The target is a thioredoxin fold domain-containing protein from Sphingobium.

Target sequence: DPAKALVIGPVDAPTVFEFTDPDCPYCQALDRFWSAKAAEGKPVRRLIFFVSGIHPTAAAKAEHILCSADREAAFQAAYSGQTPPVLLQCAAGHDKVADDAELVAKVGVSGTPTLIADGKLISGFQQAELEAFLDRHAKPALTKAASDAQR

Starting nanobody, numbered sequentially along the chain: DVQLVESGGGLVQPGGSLRLSCAASGRTSSIGALGWFRQAPGKAREFVVAIFRGFILNDAVSLEGRFTISRDNAKNTVYLQINSLRPEDTAVYYCASEDSGGASFFEFGEDFQYWGQGTLVTVSS

Predicted complex (target, then binder):
């Protein structure tokens, strides 16, 4: 399952599964939340599965992202409302969108965003729960080792 | 239930500004997102901007940053500041609210359950 997801964010950051729709304003706000947290030194590794059954243009935008040479840049552009005039199409992107739609149906995701963090399903943009997740995964400073090395 | 009352519409010249207000009353603790839609003559109603728990929800493609939403929690009121007005901004502006808990289950806008009666903004050419 993780091998089939689009990955956004550093590979060594804490991981969330994210069911997301590029046309959903709550999903766009969540993307800005993650970006703000990354700028604060609290990045996240997002395993992205596209939900395309709610908004009519979501599948085309998702395929465009998946067909782009720089998928992270395309994702950020789409989620900040920077839709290019011509959307890319490719067989692999089309198939991935279809696979994501099948997974969405099997899992029973009916609204976006939906996340899984630390094995817990989170329905909607639940800021407090996501901040708690990031706080649980924050690394402590290693000041004792540095002090010993200066002797 | 929630009642929403808009005010502040009127006739303005291109390049001008307006500030719309939406006062919420009733079961206001149940409000999730609260914000603005508009409907130009002969066109479908479209989303403009909303606030959800301190986050701004917007359609970044259509607005070019000319629309600013703010909220006065003490008065249960949201404001829409519209700057650099253009003739295509002529529309009835509606305040609307929903209680979906931060998720879209239908096309955005279809989740909004409570609507004001609207306030007309006319931008003369």
């Amino acid at each position: 399952d993780p091998a089939k997801a689009l990955v956004i964010g550093p590979v060594d950051a804490p991981t969330v599964f994210e069911f997301t729709d590029p046309d959903c304003p709550y999903c766009q706000a969540l993307d800005r939340f993650w970006s703000a947290k990354a700028a604060e030194g609290k990045p996240v590794r997002r395993l992205i599965f596209f939900v395309s059954g709610i908004h009519p243009t979501a599948a085309a935008k998702a395929e465009h992202i998946l067909c782009s040479a720089d998928r992270e840049a395309a994702f950020q552009a789409a989620y900040s409302g920077q839709t290019p005039p011509v959307l890319l199409q490719c067989a692999a992107g089309h198939d991935k969108v279809a696979d994501d739609a099948e997974l969405v149906a099997k899992v029973g995701v009916s609204g976006t965003p939906t996340l899984i963090a630390d094995g817990k399903l989170i329905s909607g943009f639940q800021q407090a729960e996501l901040e708690a997740f990031l706080d649980r995964h924050a690394k402590p400073a290693l000041t004792k080792a540095a002090s010993d090395a200066q002797r | 239930d929630v009642q929403l009352v808009e005010s502040g519409g009127g006739l303005v010249q291109p390049g001008g500004s307006l500030r719309l207000s939406c006062a919420a009353s009733g079961r206001t603790s149940s409000i999730g997102a609260l914000g603005w839609f508009r409907q130009a003559p002969g066109k479908a109603r479209e989303f403009v901007v909303a606030i959800f728990r301190g986050f701004i929800l917007n359609d970044a493609v259509s607005l070019e940053g000319r629309f600013t939403i703010s909220r006065d929690n003490a008065k249960n009121t949201v404001y829409l500041q519209i700057n650099s007005l253009r003739p295509e901004d002529t529309a009835v502006y509606y305040c609307a609210s929903e209680d979906s808990g931060g998720a879209s289950f239908f096309e955005f806008g279809e989740d909004f359950q409570y609507w004001g009666q609207g306030t007309l903004v006319t931008v003369s050419s």

All structures and effects on binding described here are computational predictions, not measurements.

What happens when the starting design receives F55M+F105N, in CDR2 and CDR3?

Prediction: The pair is expected to impair binding. The binder's Phe55 rests against target Phe33, Phe125 and Gln127, whereas Met55 meets Ala29 and Phe125. In CDR3, Phe105 lies against target Ser110 and Gly111, which Asn105 only grazes. Either edit could be responsible, and the starting sequence remains the working design.

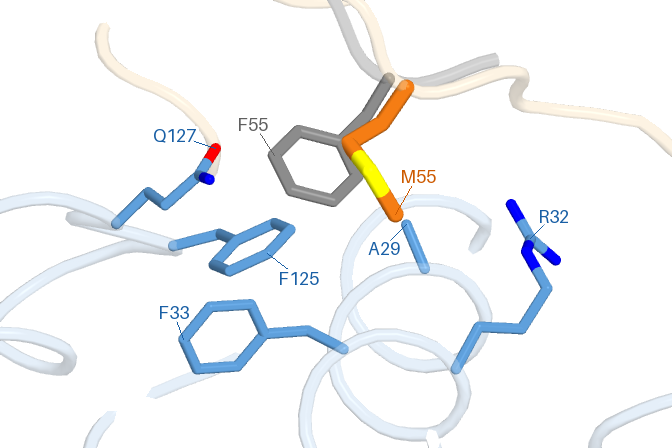
F55M is shown with target Ala29, Arg32, Phe33, Phe125 and Gln127, with the old side chain gray, the new one orange and the target residues blue. Throughout, dashed lines are the polar contacts of just the one model drawn; the description keeps to bonds found in a majority of the models.

How does the CDR2 edit L57M fare?

Prediction: It is predicted to be strongly deleterious and is dropped. Like leucine, Met57 sits against target Pro25 and Tyr26, but other contacts shift. Binder Phe55 trades target Gln127 for Arg32, binder Glu107 leaves target Pro56, and binder Phe108 loses its backbone hydrogen bond to target His55. Leucine's branched shape may seat the wider interface in a way that flexible methionine does not.

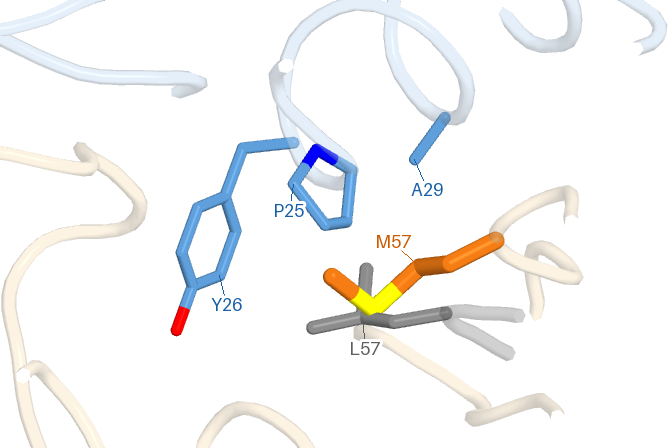
L57M is shown beside target Pro25, Tyr26 and Ala29.

What does G102F+A103F do in CDR3?

Prediction: This mutant is predicted to impair binding severely. In the working design, Gly102 forms a backbone-to-backbone hydrogen bond with target Phe125, and Ala103 lightly brushes target Tyr26, Thr112, Pro113 and Gly124. The mutant cannot be placed reliably on the target. Two adjacent rings may crowd this close backbone approach, though neither edit is tested alone.

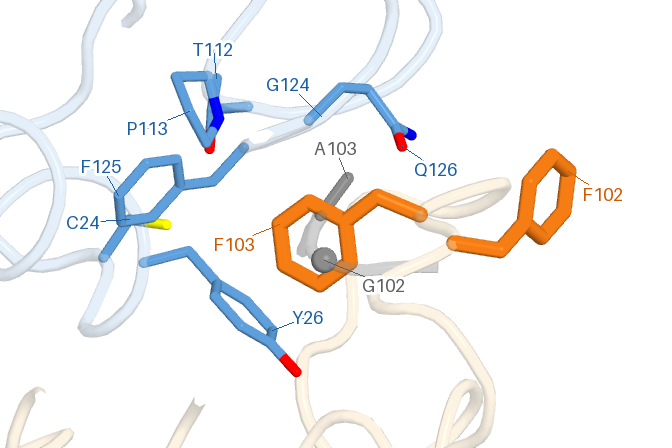
G102F+A103F is shown with target Cys24, Tyr26, Thr112, Pro113, Gly124, Phe125 and Gln126.

What does A103I+F105T do in the same loop?

Prediction: The pair is predicted to improve binding and becomes the working design. Where Ala103 makes only glancing contact, Ile103 nestles against target Gly111, Thr112, Ser123 and Gly124. Thr105 only skims target Ile54, Ser110 and Gly111, giving up the closer fit of Phe105. Isoleucine plausibly fills space over these small target residues, but the gain belongs to both edits together.

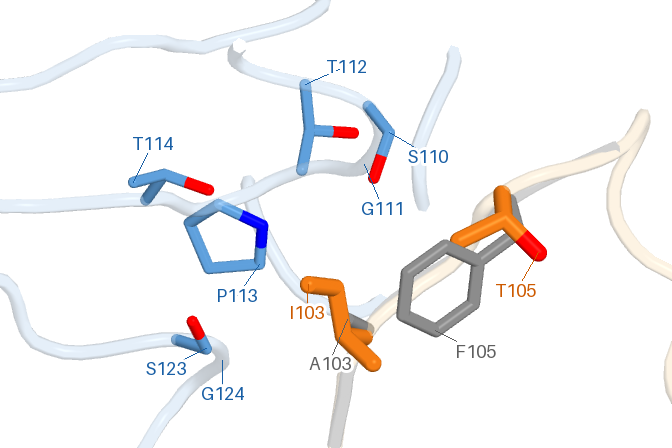
A103I+F105T is shown with target Ser110 through Thr114, Ser123 and Gly124.

What is the effect of F55G in CDR2?

Prediction: A large loss in binding is predicted. The working design's Phe55 contacts target Ala29, Phe33, Phe125 and Gln127, and with glycine there no dependable bound arrangement emerges. Removing the side chain probably uncovers this largely hydrophobic patch and may also loosen the loop.

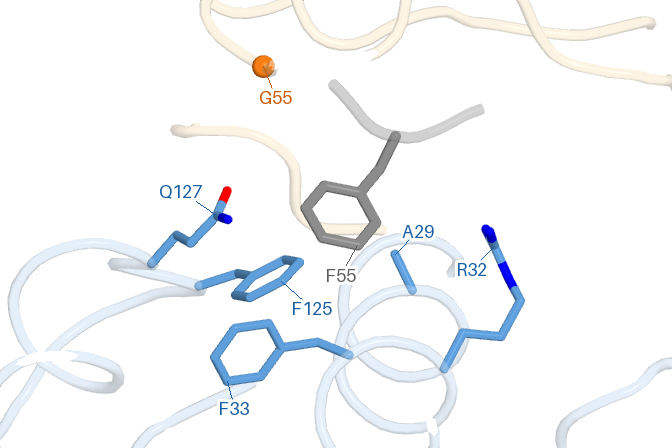
F55G is laid onto the earlier design's pose, beside target Ala29, Arg32, Phe33, Phe125 and Gln127.

How does R53S+F108Y, spanning CDR2 and CDR3, compare with the working design?

Prediction: It is predicted to be highly deleterious. Binder position 53 stays peripheral, with arginine grazing target Phe125 and Gln126 and serine grazing Gln127. Binder Tyr108 keeps phenylalanine's contacts with target Pro25 and Tyr26 and its backbone hydrogen bond to His55. These contacts do not explain the loss, and neither edit is kept.

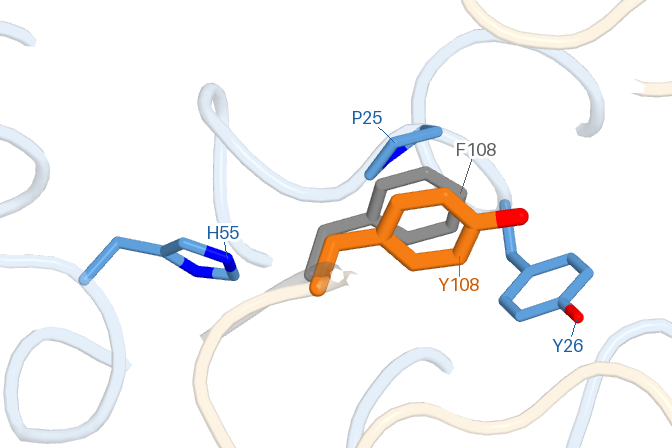
F108Y is shown beside target Pro25, Tyr26 and His55.

What follows from F52A in CDR2?

Prediction: This edit is predicted to impair binding greatly. The binder's Phe52 lies against target Tyr26 and Phe125, while Ala52 makes no consistent contact. A methyl group appears too short to bridge the two aromatic rings, so Phe52 stays.

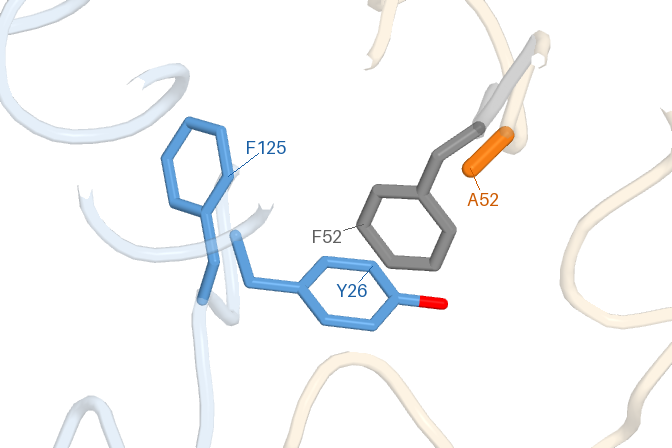
F52A is shown with target Tyr26 and Phe125.

What about F106Y in CDR3?

Prediction: The edit is predicted to be neutral and is not adopted. Either ring makes only faint contact with target Ile54 and His55, so the added hydroxyl probably has little to gain or disturb.

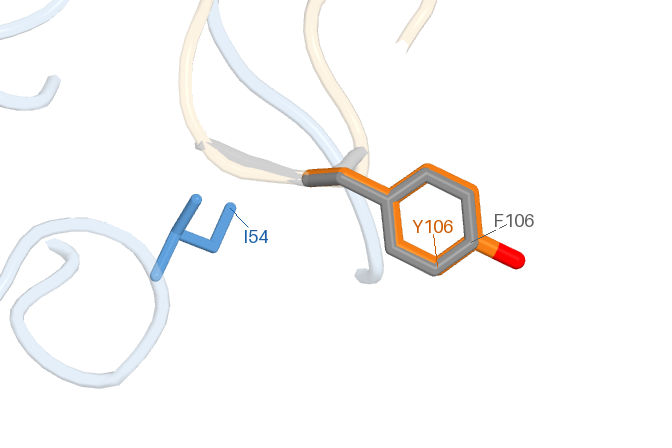
F106Y is shown near target Ile54.

How does L57Y+E98L, in CDR2 and CDR3, fare?

Prediction: Binding is predicted to suffer badly. Binder Leu57 normally covers target Pro25 and Tyr26, and binder Glu98 hydrogen-bonds to that same tyrosine. The mutant's position on the target is uncertain. Tyrosine may be too bulky at 57, and a leucine side chain at 98 cannot hydrogen-bond, but their effects cannot be separated.

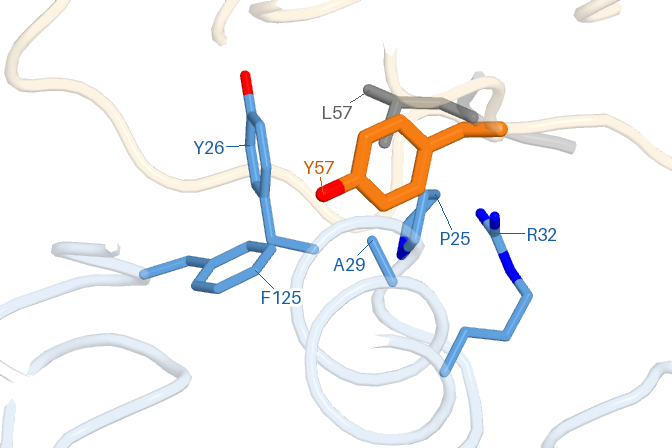
L57Y is laid onto the earlier design's pose, with target Pro25, Tyr26, Ala29, Arg32 and Phe125.

And L57T+T105G, in the same two loops?

Prediction: This pair is predicted to be strongly deleterious. It replaces the binder's Leu57, seated on target Pro25 and Tyr26, and its Thr105, lightly touching target Ile54, Ser110 and Gly111. No trustworthy complex results. The shorter, more polar threonine may cover the two target rings poorly, and glycine may make CDR3 too mobile.

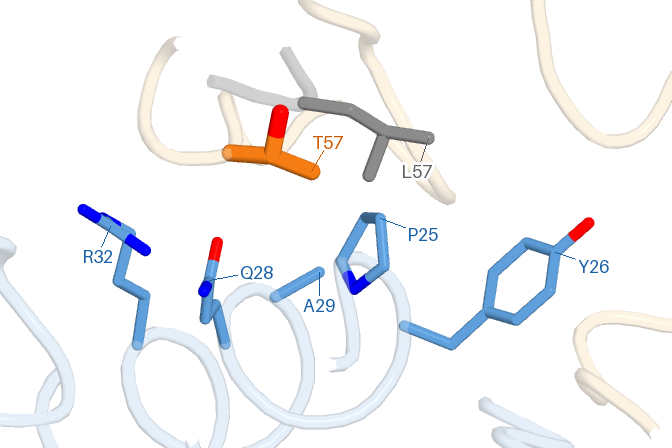
L57T is shown with target Pro25, Tyr26, Gln28, Ala29 and Arg32.

What happens with F52P+I56R in CDR2?

Prediction: The mutant is predicted to impair binding sharply. In the working design, Phe52 meets target Tyr26 and Phe125, and the Ile56 backbone hydrogen-bonds to target Arg32. The mutant has no well-defined placement. Proline removes an aromatic ring and constrains the backbone, while arginine brings positive charge near target Arg32, so either could contribute.

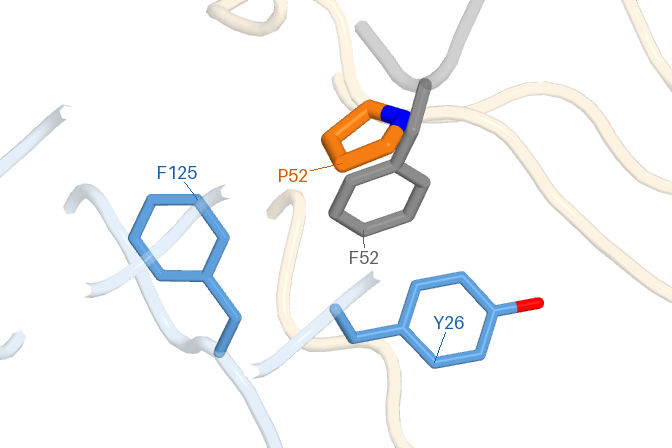
F52P is shown beside target Tyr26 and Phe125.

What does F108L do in CDR3?

Prediction: It is predicted to be very deleterious and is set aside. Binder Leu108 still reaches target Pro25 but lacks phenylalanine's contact with Tyr26 and backbone hydrogen bond to His55. Binder Glu107 also loses target His55 and Pro56, and binder Phe55 loses target Gln127. The phenyl ring seems to help hold this stretch of CDR3 in place.

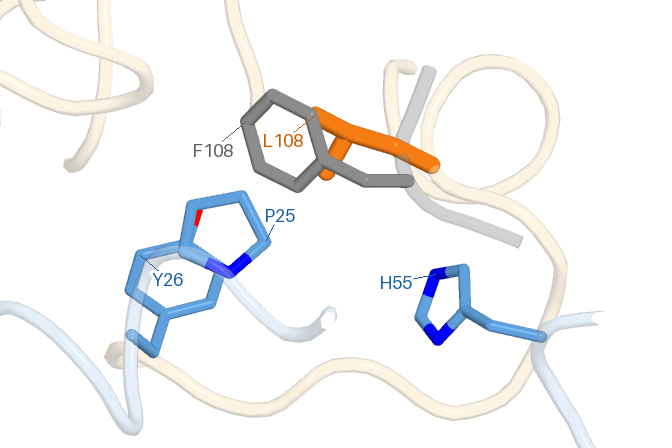
F108L is shown with target Pro25, Tyr26 and His55.

What is the effect of A33T in CDR1?

Prediction: The edit is predicted to be beneficial and joins A103I+F105T in the working design. Binder Ala33 scarcely reaches target Tyr26, whereas Thr33 hydrogen-bonds to it. The binder's framework residue Phe47 also comes to rest on target Pro25. A small hydroxyl-bearing side chain likely suits the tyrosine's polar tip without crowding its ring.

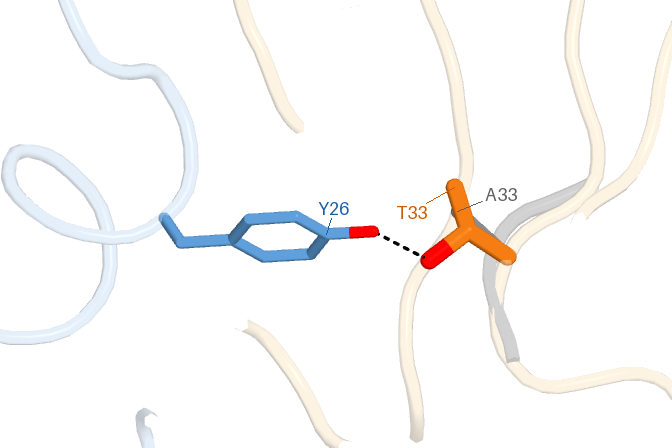
A33T is shown beside target Tyr26.

How does G101N in CDR3 compare?

Prediction: Binding is predicted to be essentially unchanged, so Gly101 stays. Glycine and asparagine both make a backbone hydrogen bond to target Gln126, which suggests that the added side chain is tolerated but contributes little.

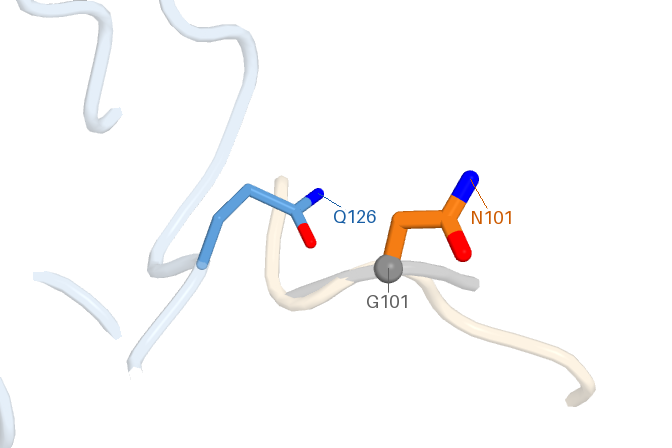
G101N is shown with target Gln126.

What follows from F55I in CDR2?

Prediction: The edit is predicted to be neutral and is not carried forward. Binder Ile55 keeps the contact with target Phe125 but lacks those that Phe55 makes with Phe33 and Gln127. Set beside the glycine mutant, this suggests that hydrophobic bulk against target Phe125 matters more than an aromatic ring.

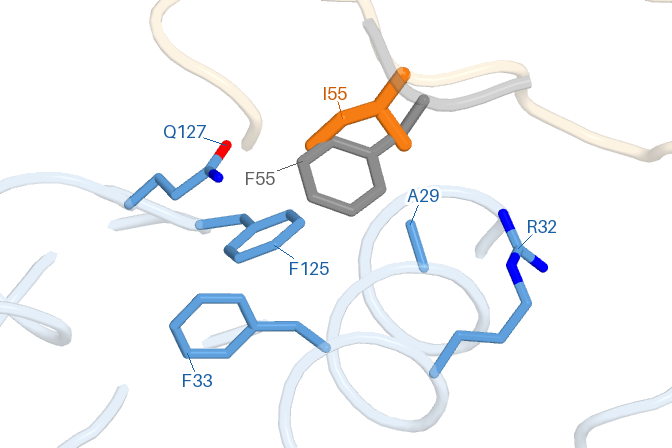
F55I is shown with target Ala29, Arg32, Phe33, Phe125 and Gln127.

The best design overall carries A33T+A103I+F105T and is predicted to bind far better than the starting nanobody, with a confidently modelled interface.

Final sequence: DVQLVESGGGLVQPGGSLRLSCAASGRTSSIGTLGWFRQAPGKAREFVVAIFRGFILNDAVSLEGRFTISRDNAKNTVYLQINSLRPEDTAVYYCASEDSGGISTFEFGEDFQYWGQGTLVTVSS

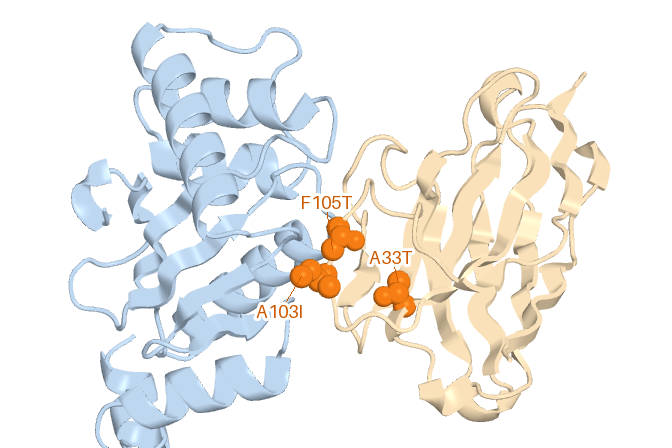
The whole final complex is shown with the target pale blue, the binder pale orange and the side chains that differ from the start as orange spheres.

What does this target want from a binder?

The predictions favor surrounding target Pro25 and Tyr26 with closely fitted hydrophobic side chains. Binder Leu57 and Phe108 contact both, Phe47 meets the proline, and Phe52 bridges the tyrosine and target Phe125. Polar partners complete the site, with binder Thr33, Glu98 and Ser100 hydrogen-bonding to target Tyr26. At binder position 55, a bulky hydrophobic residue, phenylalanine or isoleucine, is favored against target Phe125.

In CDR3, the predictions favor Ile103, lying over target Gly111, Thr112, Ser123 and Gly124, in combination with Thr105. Loop shape probably matters too, since the backbones of binder Gly101, Gly102, Ser104 and Phe108 hydrogen-bond to target Gln126, Phe125, Thr112 and His55, respectively.

The predictions argue against alanine at binder position 52, glycine at 55, and even the seemingly conservative methionine at 57 or leucine at 108. They also disfavor F55M+F105N, G102F+A103F, R53S+F108Y, L57Y+E98L, L57T+T105G and F52P+I56R, although only as pairs. Asparagine at 101 and tyrosine at 106 are tolerated but offer no predicted gain.